Engineer: The target is an aminoacyl-tRNA synthetase class I anticodon-binding domain-containing protein from Actinomycetota.

Target sequence: MVLLGEAPEMLAFLFTAGDAVVIEEDARATLKEGAADVLDAAIGALEPLEDFSAEPIQAALREAIVDGLGVKPRLAFGPLRVAVSGRRISPPLFESMEILGRESSLGRLRALRASL

Starting antibody Fv, numbered sequentially along each chain: VH: DVQLQESGPSLVKPSQTLSLTCSVTGDSITDYSWSWIRKFPGNRLEYMGYVGDDGRTKYNPSLKSRISITRDTSKNQYYLDLNSVTTEDTATYYCANTGLGYWGQGTLVTVSA VL: DIVLTQSPATLSVTPGNSVSLSCRASQSVGKNLHWYQQKSHESPRLLIKYASIRQSGIPSRFRGRGRGTRFRLSINSVETEDFGMYFCQQLRNGPWTFGGGTKLEIK

In silico complex, binder last:
Amino acid sequence: MVLLGEAPEMLAFLFTAGDAVVIEEDARATLKEGAADVLDAAIGALEPLEDFSAEPIQAALREAIVDGLGVKPRLAFGPLRVAVSGRRISPPLFESMEILGRESSLGRLRALRASL
Amino acid sequence: DVQLQESGPSLVKPSQTLSLTCSVTGDSITDYSWSWIRKFPGNRLEYMGYVGDDGRTKYNPSLKSRISITRDTSKNQYYLDLNSVTTEDTATYYCANTGLGYWGQGTLVTVSA
Amino acid sequence: DIVLTQSPATLSVTPGNSVSLSCRASQSVGKNLHWYQQKSHESPRLLIKYASIRQSGIPSRFRGRGRGTRFRLSINSVETEDFGMYFCQQLRNGPWTFGGGTKLEIK
């Protein structure tokens, strides 16, 4: 039982209200020039997305950010992880967004975008 | 700095396959998505399709039955094949990464008997 | 497919005057719209990315604005080097289509 207590801590952001998510200092420090563009592209791709499940979310975000903005694949989703989880390292992003749902996911993206 | 250069024939006969090569220098083609675009006489641009960083492709539906975009990561090159060309395929062909604004110089291909 | 309609098709202007070019999308593209300039015998040159962000090296007289379905490119105090074709391109959904262009020419 003791070791199982650590899994809830890694997943806590899934159960936090979107406006209560705290962006960790080391996660915020990873945001580089262009993070605002990535967040804008993500918001624009997810707003009209009808099937808000992991695979359609991933496809929409990849097309908008990697293919559309020309962001290198390994750098494309960092700003989104920061917005959604408040952390530099998090559980799988797209599955997390599916669990959170459209409203919470977009709210977190918009909150980080506004702070930039 | 990333540079793109198109190469291939300037004249292709109707019903043949138009084949072009884009050579990329300055970065790896596996880091980005790469497009083919053409400009018709009369200044109309048509987006033809792309090959992604992982090899996935997406084509303009108007060309889907005739177009193929492939790549060779060892040569840092990607390719356009356009089958069954007609005189209406006469255009200047560009390779590009449009998200970052990288374009080749363009190559005019004339389709004529 | 998302259709982009540019207007006017041709715009005649005396150098020193300001102009505004329009691009309308058949459905929302958010801010996923680029503006290009193409002079005779040259490749397209990216001016404005993501509706409003000037590409590095582009003079401040070029400004973009808009979101959704309606976009404008403004050129304050047109210079002789600005004459040529201008295209918008949407990057929301593949295929990433272009508008039909506006020709900016000397009056």
């Amino acid at each position: 039982m003791v070791l199982l207590g650590e899994a809830p801590e890694m997943l806590a952001f899934l159960f936090t209200a979107g406006d209560a998510v705290v962006i960790e200092e080391d996660a915020r420090a990873t945001l580089k020039e262009g993070a605002a563009d990535v967040l804008d592209a993500a918001i624009g791709a997810l707003e009209p997305l009808e099937d808000f499940s992991a695979e359609p979310i991933q496809a929409a975000l990849r097309e908008a950010i990697v293919d559309g903005l020309g962001v290198k694949p390994r750098l494309a989703f960092g700003p989104l992880r920061v917005a959604v989880s408040g952390r530099r390292i998090s559980p799988p992003l797209f599955e997390s967004m599916e669990i959170l749902g459209r409203e919470s996911s977009l709210g977190r993206l918009r909150a980080l975008r506004a702070s930039l | 700095d990333v540079q793109l250069q198109e190469s291939g024939p300037s004249l292709v006969k109707p019903s043949q396959t138009l084949s072009l090569t884009c050579s990329v220098t300055g970065d790896s083609i596996t880091d980005y998505s790469w497009s083919w675009i053409r400009k018709f006489p009369g200044n109309r641009l048509e987006y033809m399709g792309y090959v992604g960083d992982d090899g996935r492709t997406k084509y303009n539906p108007s060309l889907k039955s005739r177009i193929s975009i492939t790549r060779d990561t060892s040569k840092n090159q990607y390719y356009l094949d356009l089958n069954s060309v007609t005189t209406e395929d006469t255009a200047t062909y560009y390779c590009a990464n449009t998200g970052l604004g990288y374009w080749g110089q363009g190559t005019l291909v004339t389709v004529s008997a | 497919d998302i259709v982009l309609t540019q207007s006017p098709a041709t715009l005649s202007v005396t150098p020193g005057n300001s102009v505004s070019l329009s691009c309308r999308a058949s459905q929302s593209v958010g801010k996923n719209l680029h503006w290009y300039q193409q002079k005779s015998h040259e490749s397209p040159r990216l001016l404005i990315k993501y509706a409003s962000i000037r590409q590095s090296g582009i003079p401040s007289r070029f400004r973009g604005r808009g979101r959704g379905t309606r976009f404008r490119l403004s050129i304050n105090s047109v210079e002789t080097e600005d004459f040529g074709m201008y295209f918008c391109q949407q990057l929301r959904n593949g295929p990433w289509t272009f508008g039909g262009g506006t020709k900016l020419e000397i009056k």

Analyst: All structures and binding effects here are model predictions, so experiments might show something different.

Engineer: The first round makes heavy-chain Y50L and L100T. Tyr50 hydrogen-bonds to and packs against target Asp67, while Leu100 rests on target Gly70. What happens?

Analyst: Predicted binding is improved, and this becomes the parent sequence. Leu50 still packs against Asp67, and Thr100 against Gly70. The tyrosine's hydrogen bond appears dispensable, though neither change can be credited alone.

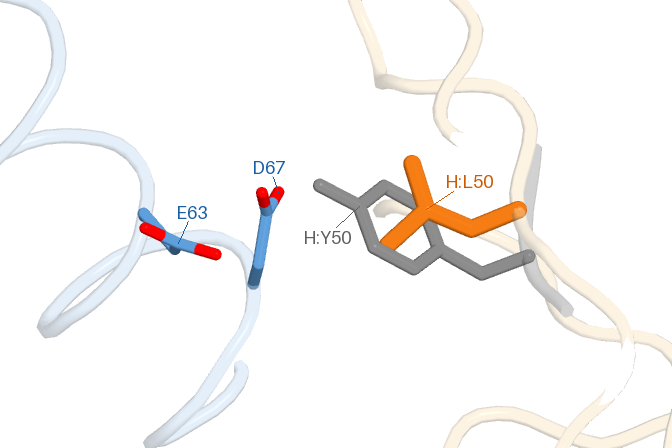
Heavy-chain Y50L near target Glu63 and Asp67, with old side chains gray, new ones orange and target residues blue. Only one of the repeated predictions is pictured each time, with dashes for its possible hydrogen bonds; only those that persist from model to model count as bonds in the text.

Engineer: Next are heavy-chain T30S and D31I. Thr30 grazes target Pro73, and Asp31 packs on target Lys72 and forms salt bridges with it and Arg74.

Analyst: The pair reduces predicted binding and is dropped. Ser30 has no stable contact. Ile31 keeps the packing on Lys72 but cannot pair with a positive charge, which probably explains the loss.

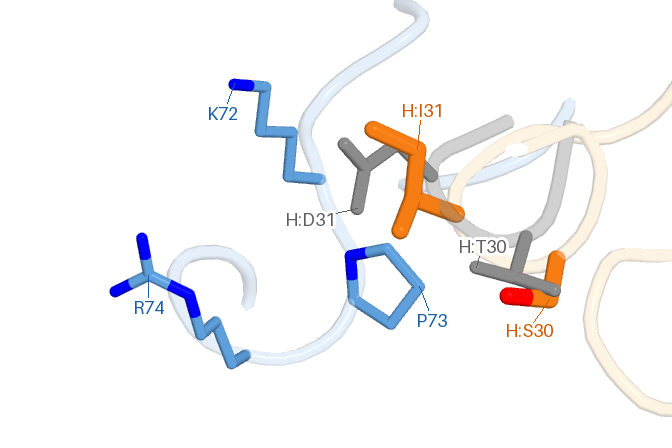
Heavy-chain D31I and T30S beside target Lys72, Pro73 and Arg74.

Engineer: What about heavy-chain D53E and G99E? Asp53 bridges to target Arg62, packs on Pro73 and sits near the like-charged Asp67. Gly99 lightly brushes target Asp67 through Gly70.

Analyst: Predicted binding is sharply reduced, so the parent sequence stays. No reliable pose emerges to read contacts from. A glutamate at 99 might crowd the target and repel Asp67, but the longer acid at 53 could also contribute.

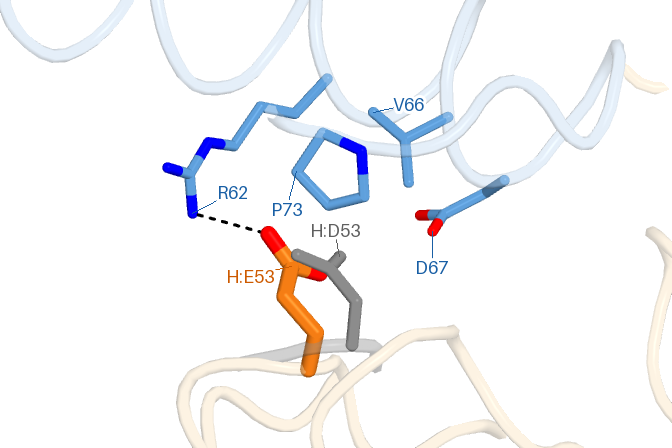
Heavy-chain D53E with target Arg62, Val66, Asp67 and Pro73.

Engineer: Now heavy-chain D53W replaces that same partner of Arg62, alongside light-chain W96Y. Trp96 packs on target Asp67.

Analyst: Both are discarded, as predicted binding is reduced. Trp53 lies against target Val66 and Pro73 without the salt bridge, and Tyr96 hardly reaches the target. Heavy-chain Ser33 also loses its packing on Asp67, and heavy-chain Arg56 its bridge there. Nonpolar contact seems a poor exchange for these interactions.

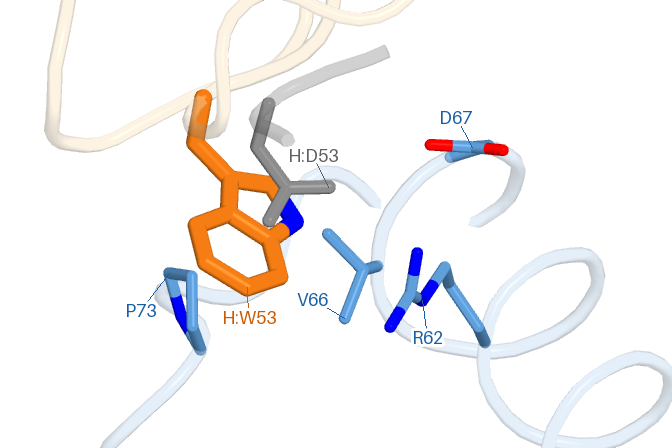
Heavy-chain D53W among target Arg62, Val66, Asp67 and Pro73.

Engineer: Suppose we combine heavy-chain D31K with light-chain W96F, replacing the acid facing target Lys72 and Arg74 and the tryptophan on Asp67.

Analyst: Predicted binding is reduced, and neither is kept. The pose shifts. Phe96 packs on target Glu63, Asp67 and Gly68, but Lys31 makes only glancing contact, and heavy-chain Asp27 loses its bridge to Lys72. Putting a positive charge beside a basic patch is a plausible cause.

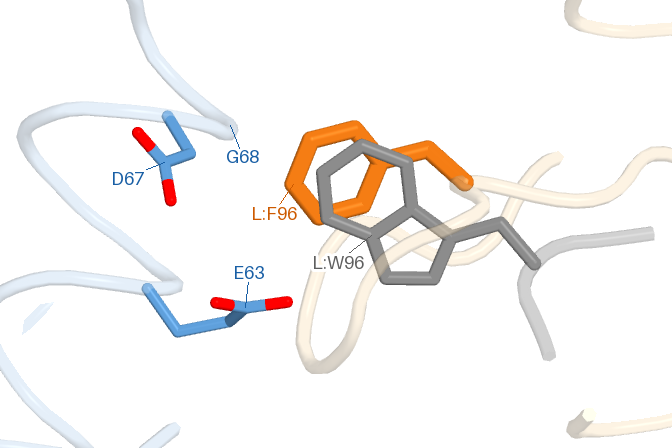
Light-chain W96F against target Glu63, Asp67 and Gly68.

Engineer: How do heavy-chain Y32S and D53Y fare? Tyr32 packs on target Lys72, and Asp53 has its bridge to Arg62.

Analyst: They reduce predicted binding, leaving the parent sequence in place. In a shifted pose, Tyr53 packs on target Val66, Lys72 and Pro73, while Ser32 only skims Leu69 and Gly70. As with tryptophan, a ring at 53 gives up the charge pair, though losing Tyr32 may matter too.

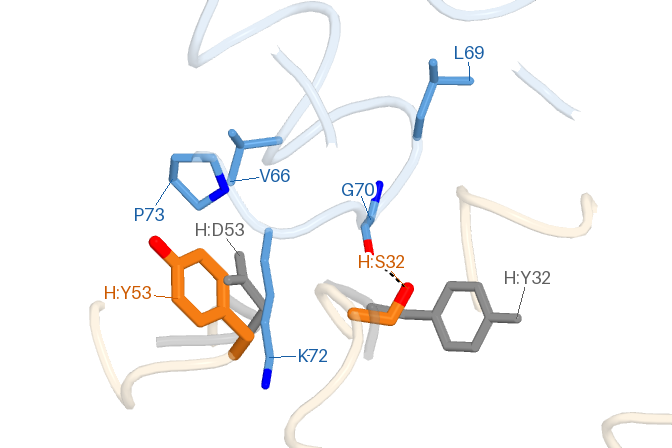
Heavy-chain D53Y and Y32S near target Val66, Leu69, Gly70, Lys72 and Pro73, with the old binder overlaid on the new pose.

Engineer: Then come heavy-chain S33N and N97D. Ser33 hydrogen-bonds to and packs against target Asp67, and Asn97 just reaches Gly70.

Analyst: Predicted binding is greatly reduced, and both are set aside. The complex has no dependable pose. Asparagine may be too large for the serine's place, or the added acid may be unwelcome in this region.

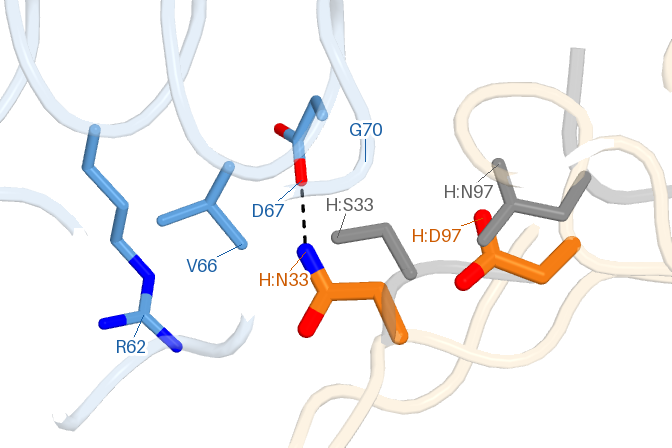
Heavy-chain S33N and N97D with target Arg62, Val66, Asp67 and Gly70.

Engineer: This round pairs heavy-chain T98V with light-chain R54L. Neither original residue has a lasting target contact.

Analyst: Predicted binding is improved, and both join the parent sequence. Val98 only grazes target Asp67, and Leu54 stays out of contact, so the contacts don't explain the gain. An indirect effect on loop shape is possible.

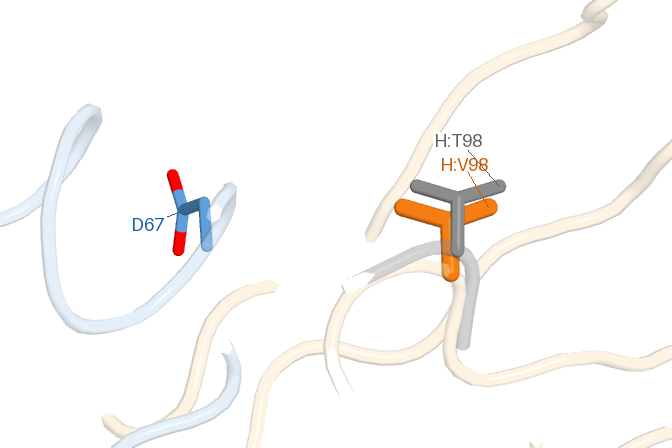
Heavy-chain T98V near target Asp67.

Engineer: And heavy-chain D31R with K58P? Asp31 pairs with target Lys72 and Arg74, and Lys58 with target Glu63.

Analyst: The result is a large reduction in predicted binding, so neither carries forward. Arg31 puts like charge beside Lys72, and Pro58 loses touch with the target. Broken salt bridges at both sites are the likely reason, and proline could also strain the backbone.

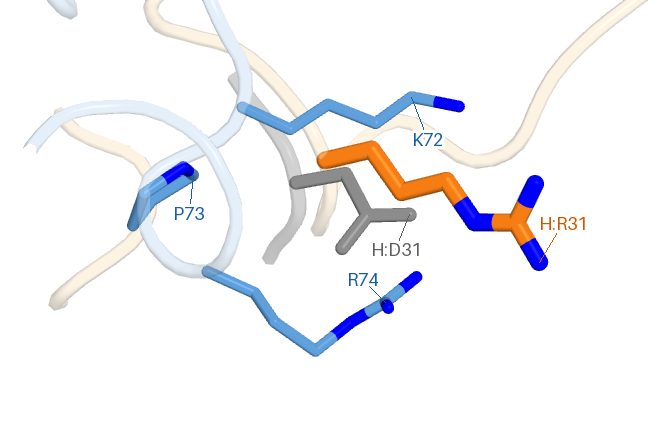
Heavy-chain D31R facing target Lys72, Pro73 and Arg74.

Engineer: What does heavy-chain S33I do alone, replacing the serine that hydrogen-bonds to target Asp67?

Analyst: Predicted binding is severely reduced, and the serine stays. No trustworthy pose is found. Isoleucine adds bulk and cannot make that side-chain hydrogen bond. Taken with the asparagine round, this suggests the site needs a side chain both small and polar.

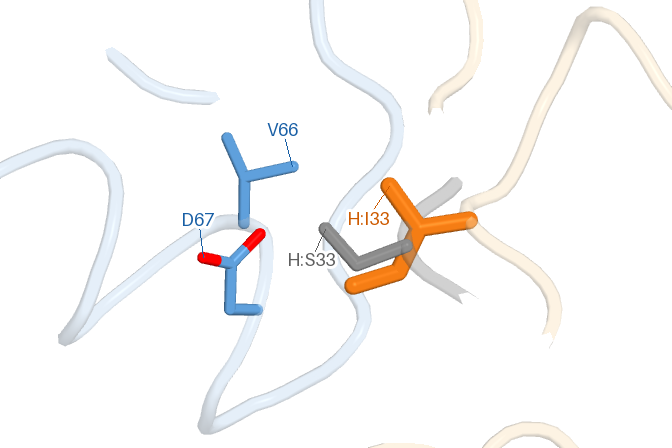
Heavy-chain S33I beside target Val66 and Asp67.

Engineer: Next are heavy-chain Y32W and light-chain H34F. Tyr32 lies on target Lys72, and His34 hydrogen-bonds to the backbone of target Gly68.

Analyst: Together they strongly reduce predicted binding and are rejected. Trp32 packs on target Gly70 and Lys72, but Phe34 scarcely meets Gly68, and light-chain Lys49 loses its hydrogen bond to the backbone of target Leu69. Those lost backbone bonds may outweigh the added packing.

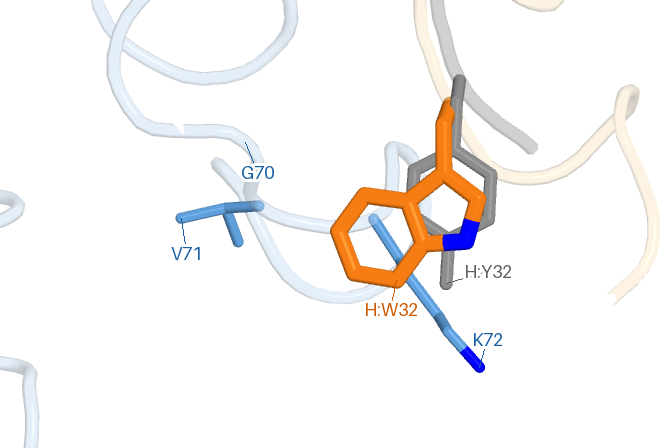
Heavy-chain Y32W against target Gly70, Val71 and Lys72.

Engineer: Light-chain W96F returns, now with heavy-chain R56S. Trp96 rests on target Asp67. Arg56 bridges to Asp67 and packs on target Arg62 despite their like charges.

Analyst: Predicted binding is reduced, so the parent sequence stands. Phe96 packs on target Glu63 and Asp67, while Ser56 barely reaches Arg62. The lost bridge may count for more than the relieved repulsion, although every round replacing Trp96 has also lost ground.

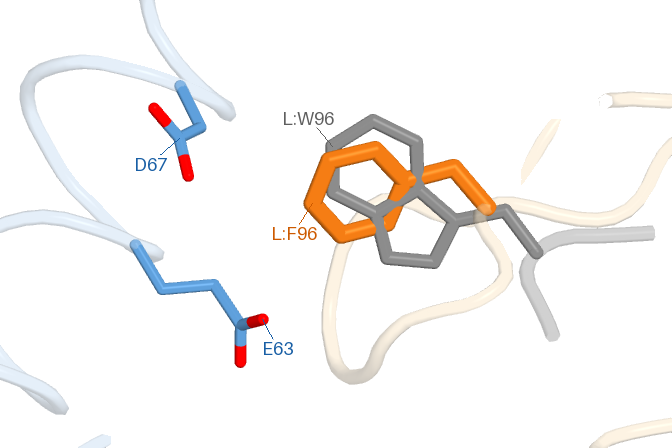
Light-chain W96F next to target Glu63 and Asp67.

Engineer: What about light-chain Q55N? Gln55 has no consistent contact with the target.

Analyst: Predicted binding is essentially unchanged, and the change is not adopted. Asn55 also stays clear of the target, so shortening this amide probably matters little.

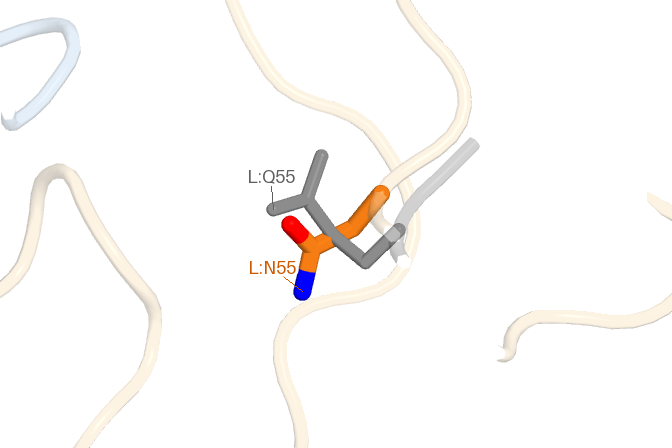
Light-chain Q55N, with no target residue close enough to draw.

Engineer: And light-chain N32R? Asn32 likewise makes no stable target contact.

Analyst: This improves predicted binding and enters the parent sequence. Arg32 packs on target Ala64. Light-chain Tyr50 gives up its contacts with target Asp40, now hydrogen-bonding to the Ala64 backbone and packing on Ala64 and Gly68. The gain plausibly comes from arginine's reach and this rearrangement, as no new salt bridge appears.

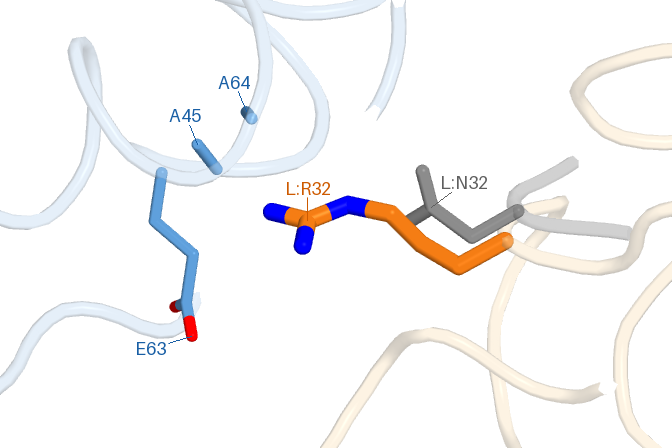
Light-chain N32R near target Ala45, Glu63 and Ala64.

Engineer: Then light-chain Y50L replaces that tyrosine, which packs on target Ala41, Ala64, Gly68 and Leu69 and bonds to the Ala64 backbone.

Analyst: Predicted binding is heavily reduced, so the tyrosine remains. Leu50 retains Ala41 and Leu69 but loses Ala64 and Gly68. A broad ring with a hydroxyl seems to suit this surface of mostly small, nonpolar residues, combining coverage with a backbone hydrogen bond.

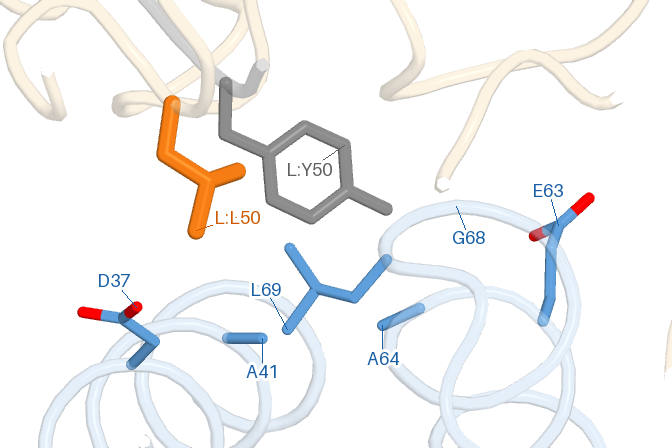
Light-chain Y50L with target Asp37, Ala41, Glu63, Ala64, Gly68 and Leu69.

Engineer: Which design is best overall?

Analyst: The one carrying heavy-chain Y50L, T98V and L100T with light-chain N32R and R54L. Its predicted binding is greatly improved over the start, and its interface is modelled with confidence.

Final sequence: VH: DVQLQESGPSLVKPSQTLSLTCSVTGDSITDYSWSWIRKFPGNRLEYMGLVGDDGRTKYNPSLKSRISITRDTSKNQYYLDLNSVTTEDTATYYCANVGTGYWGQGTLVTVSA VL: DIVLTQSPATLSVTPGNSVSLSCRASQSVGKRLHWYQQKSHESPRLLIKYASILQSGIPSRFRGRGRGTRFRLSINSVETEDFGMYFCQQLRNGPWTFGGGTKLEIK

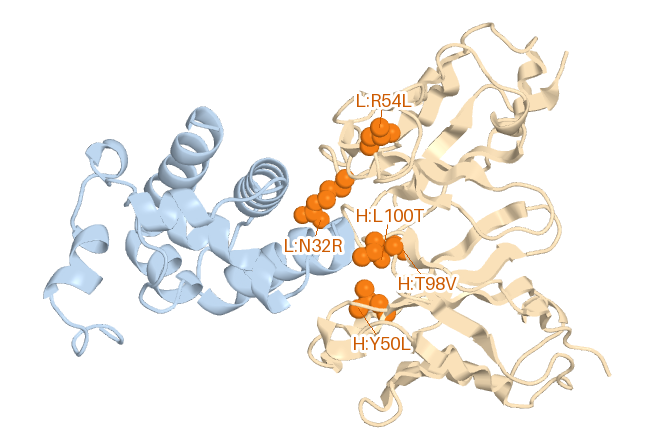
The final complex, with the target pale blue, the binder pale orange and side chains that differ from the start as orange spheres.

Engineer: So what does this target want from a binder?

Analyst: The predictions favor matched charges around target Arg62 through Arg74. Heavy-chain Asp27 and Asp31 face Lys72, with Asp31 also reaching Arg74. Heavy-chain Asp53 and Asp54 meet Arg62, while heavy-chain Arg56 and Lys58 pair with Asp67, and Lys58 with Glu63 too. Asp67 also appears to want a small hydrogen-bond donor at heavy-chain 33, with light-chain Trp96 packed alongside.

They also favor close packing and bonds to the target's backbone: light-chain Tyr50 and Arg32 at Ala64, light-chain His34 at Gly68, light-chain Lys49 at Leu69, and heavy-chain Tyr32 on Lys72.

The clearest things to avoid, since each was changed alone, are isoleucine at heavy-chain 33 and leucine at light-chain 50. Paired changes argue less firmly against removing the acid at heavy-chain 31, placing rings at heavy-chain 53, adding acids at heavy-chain 97 or 99, and trading salt bridges or backbone hydrogen bonds for nonpolar contact.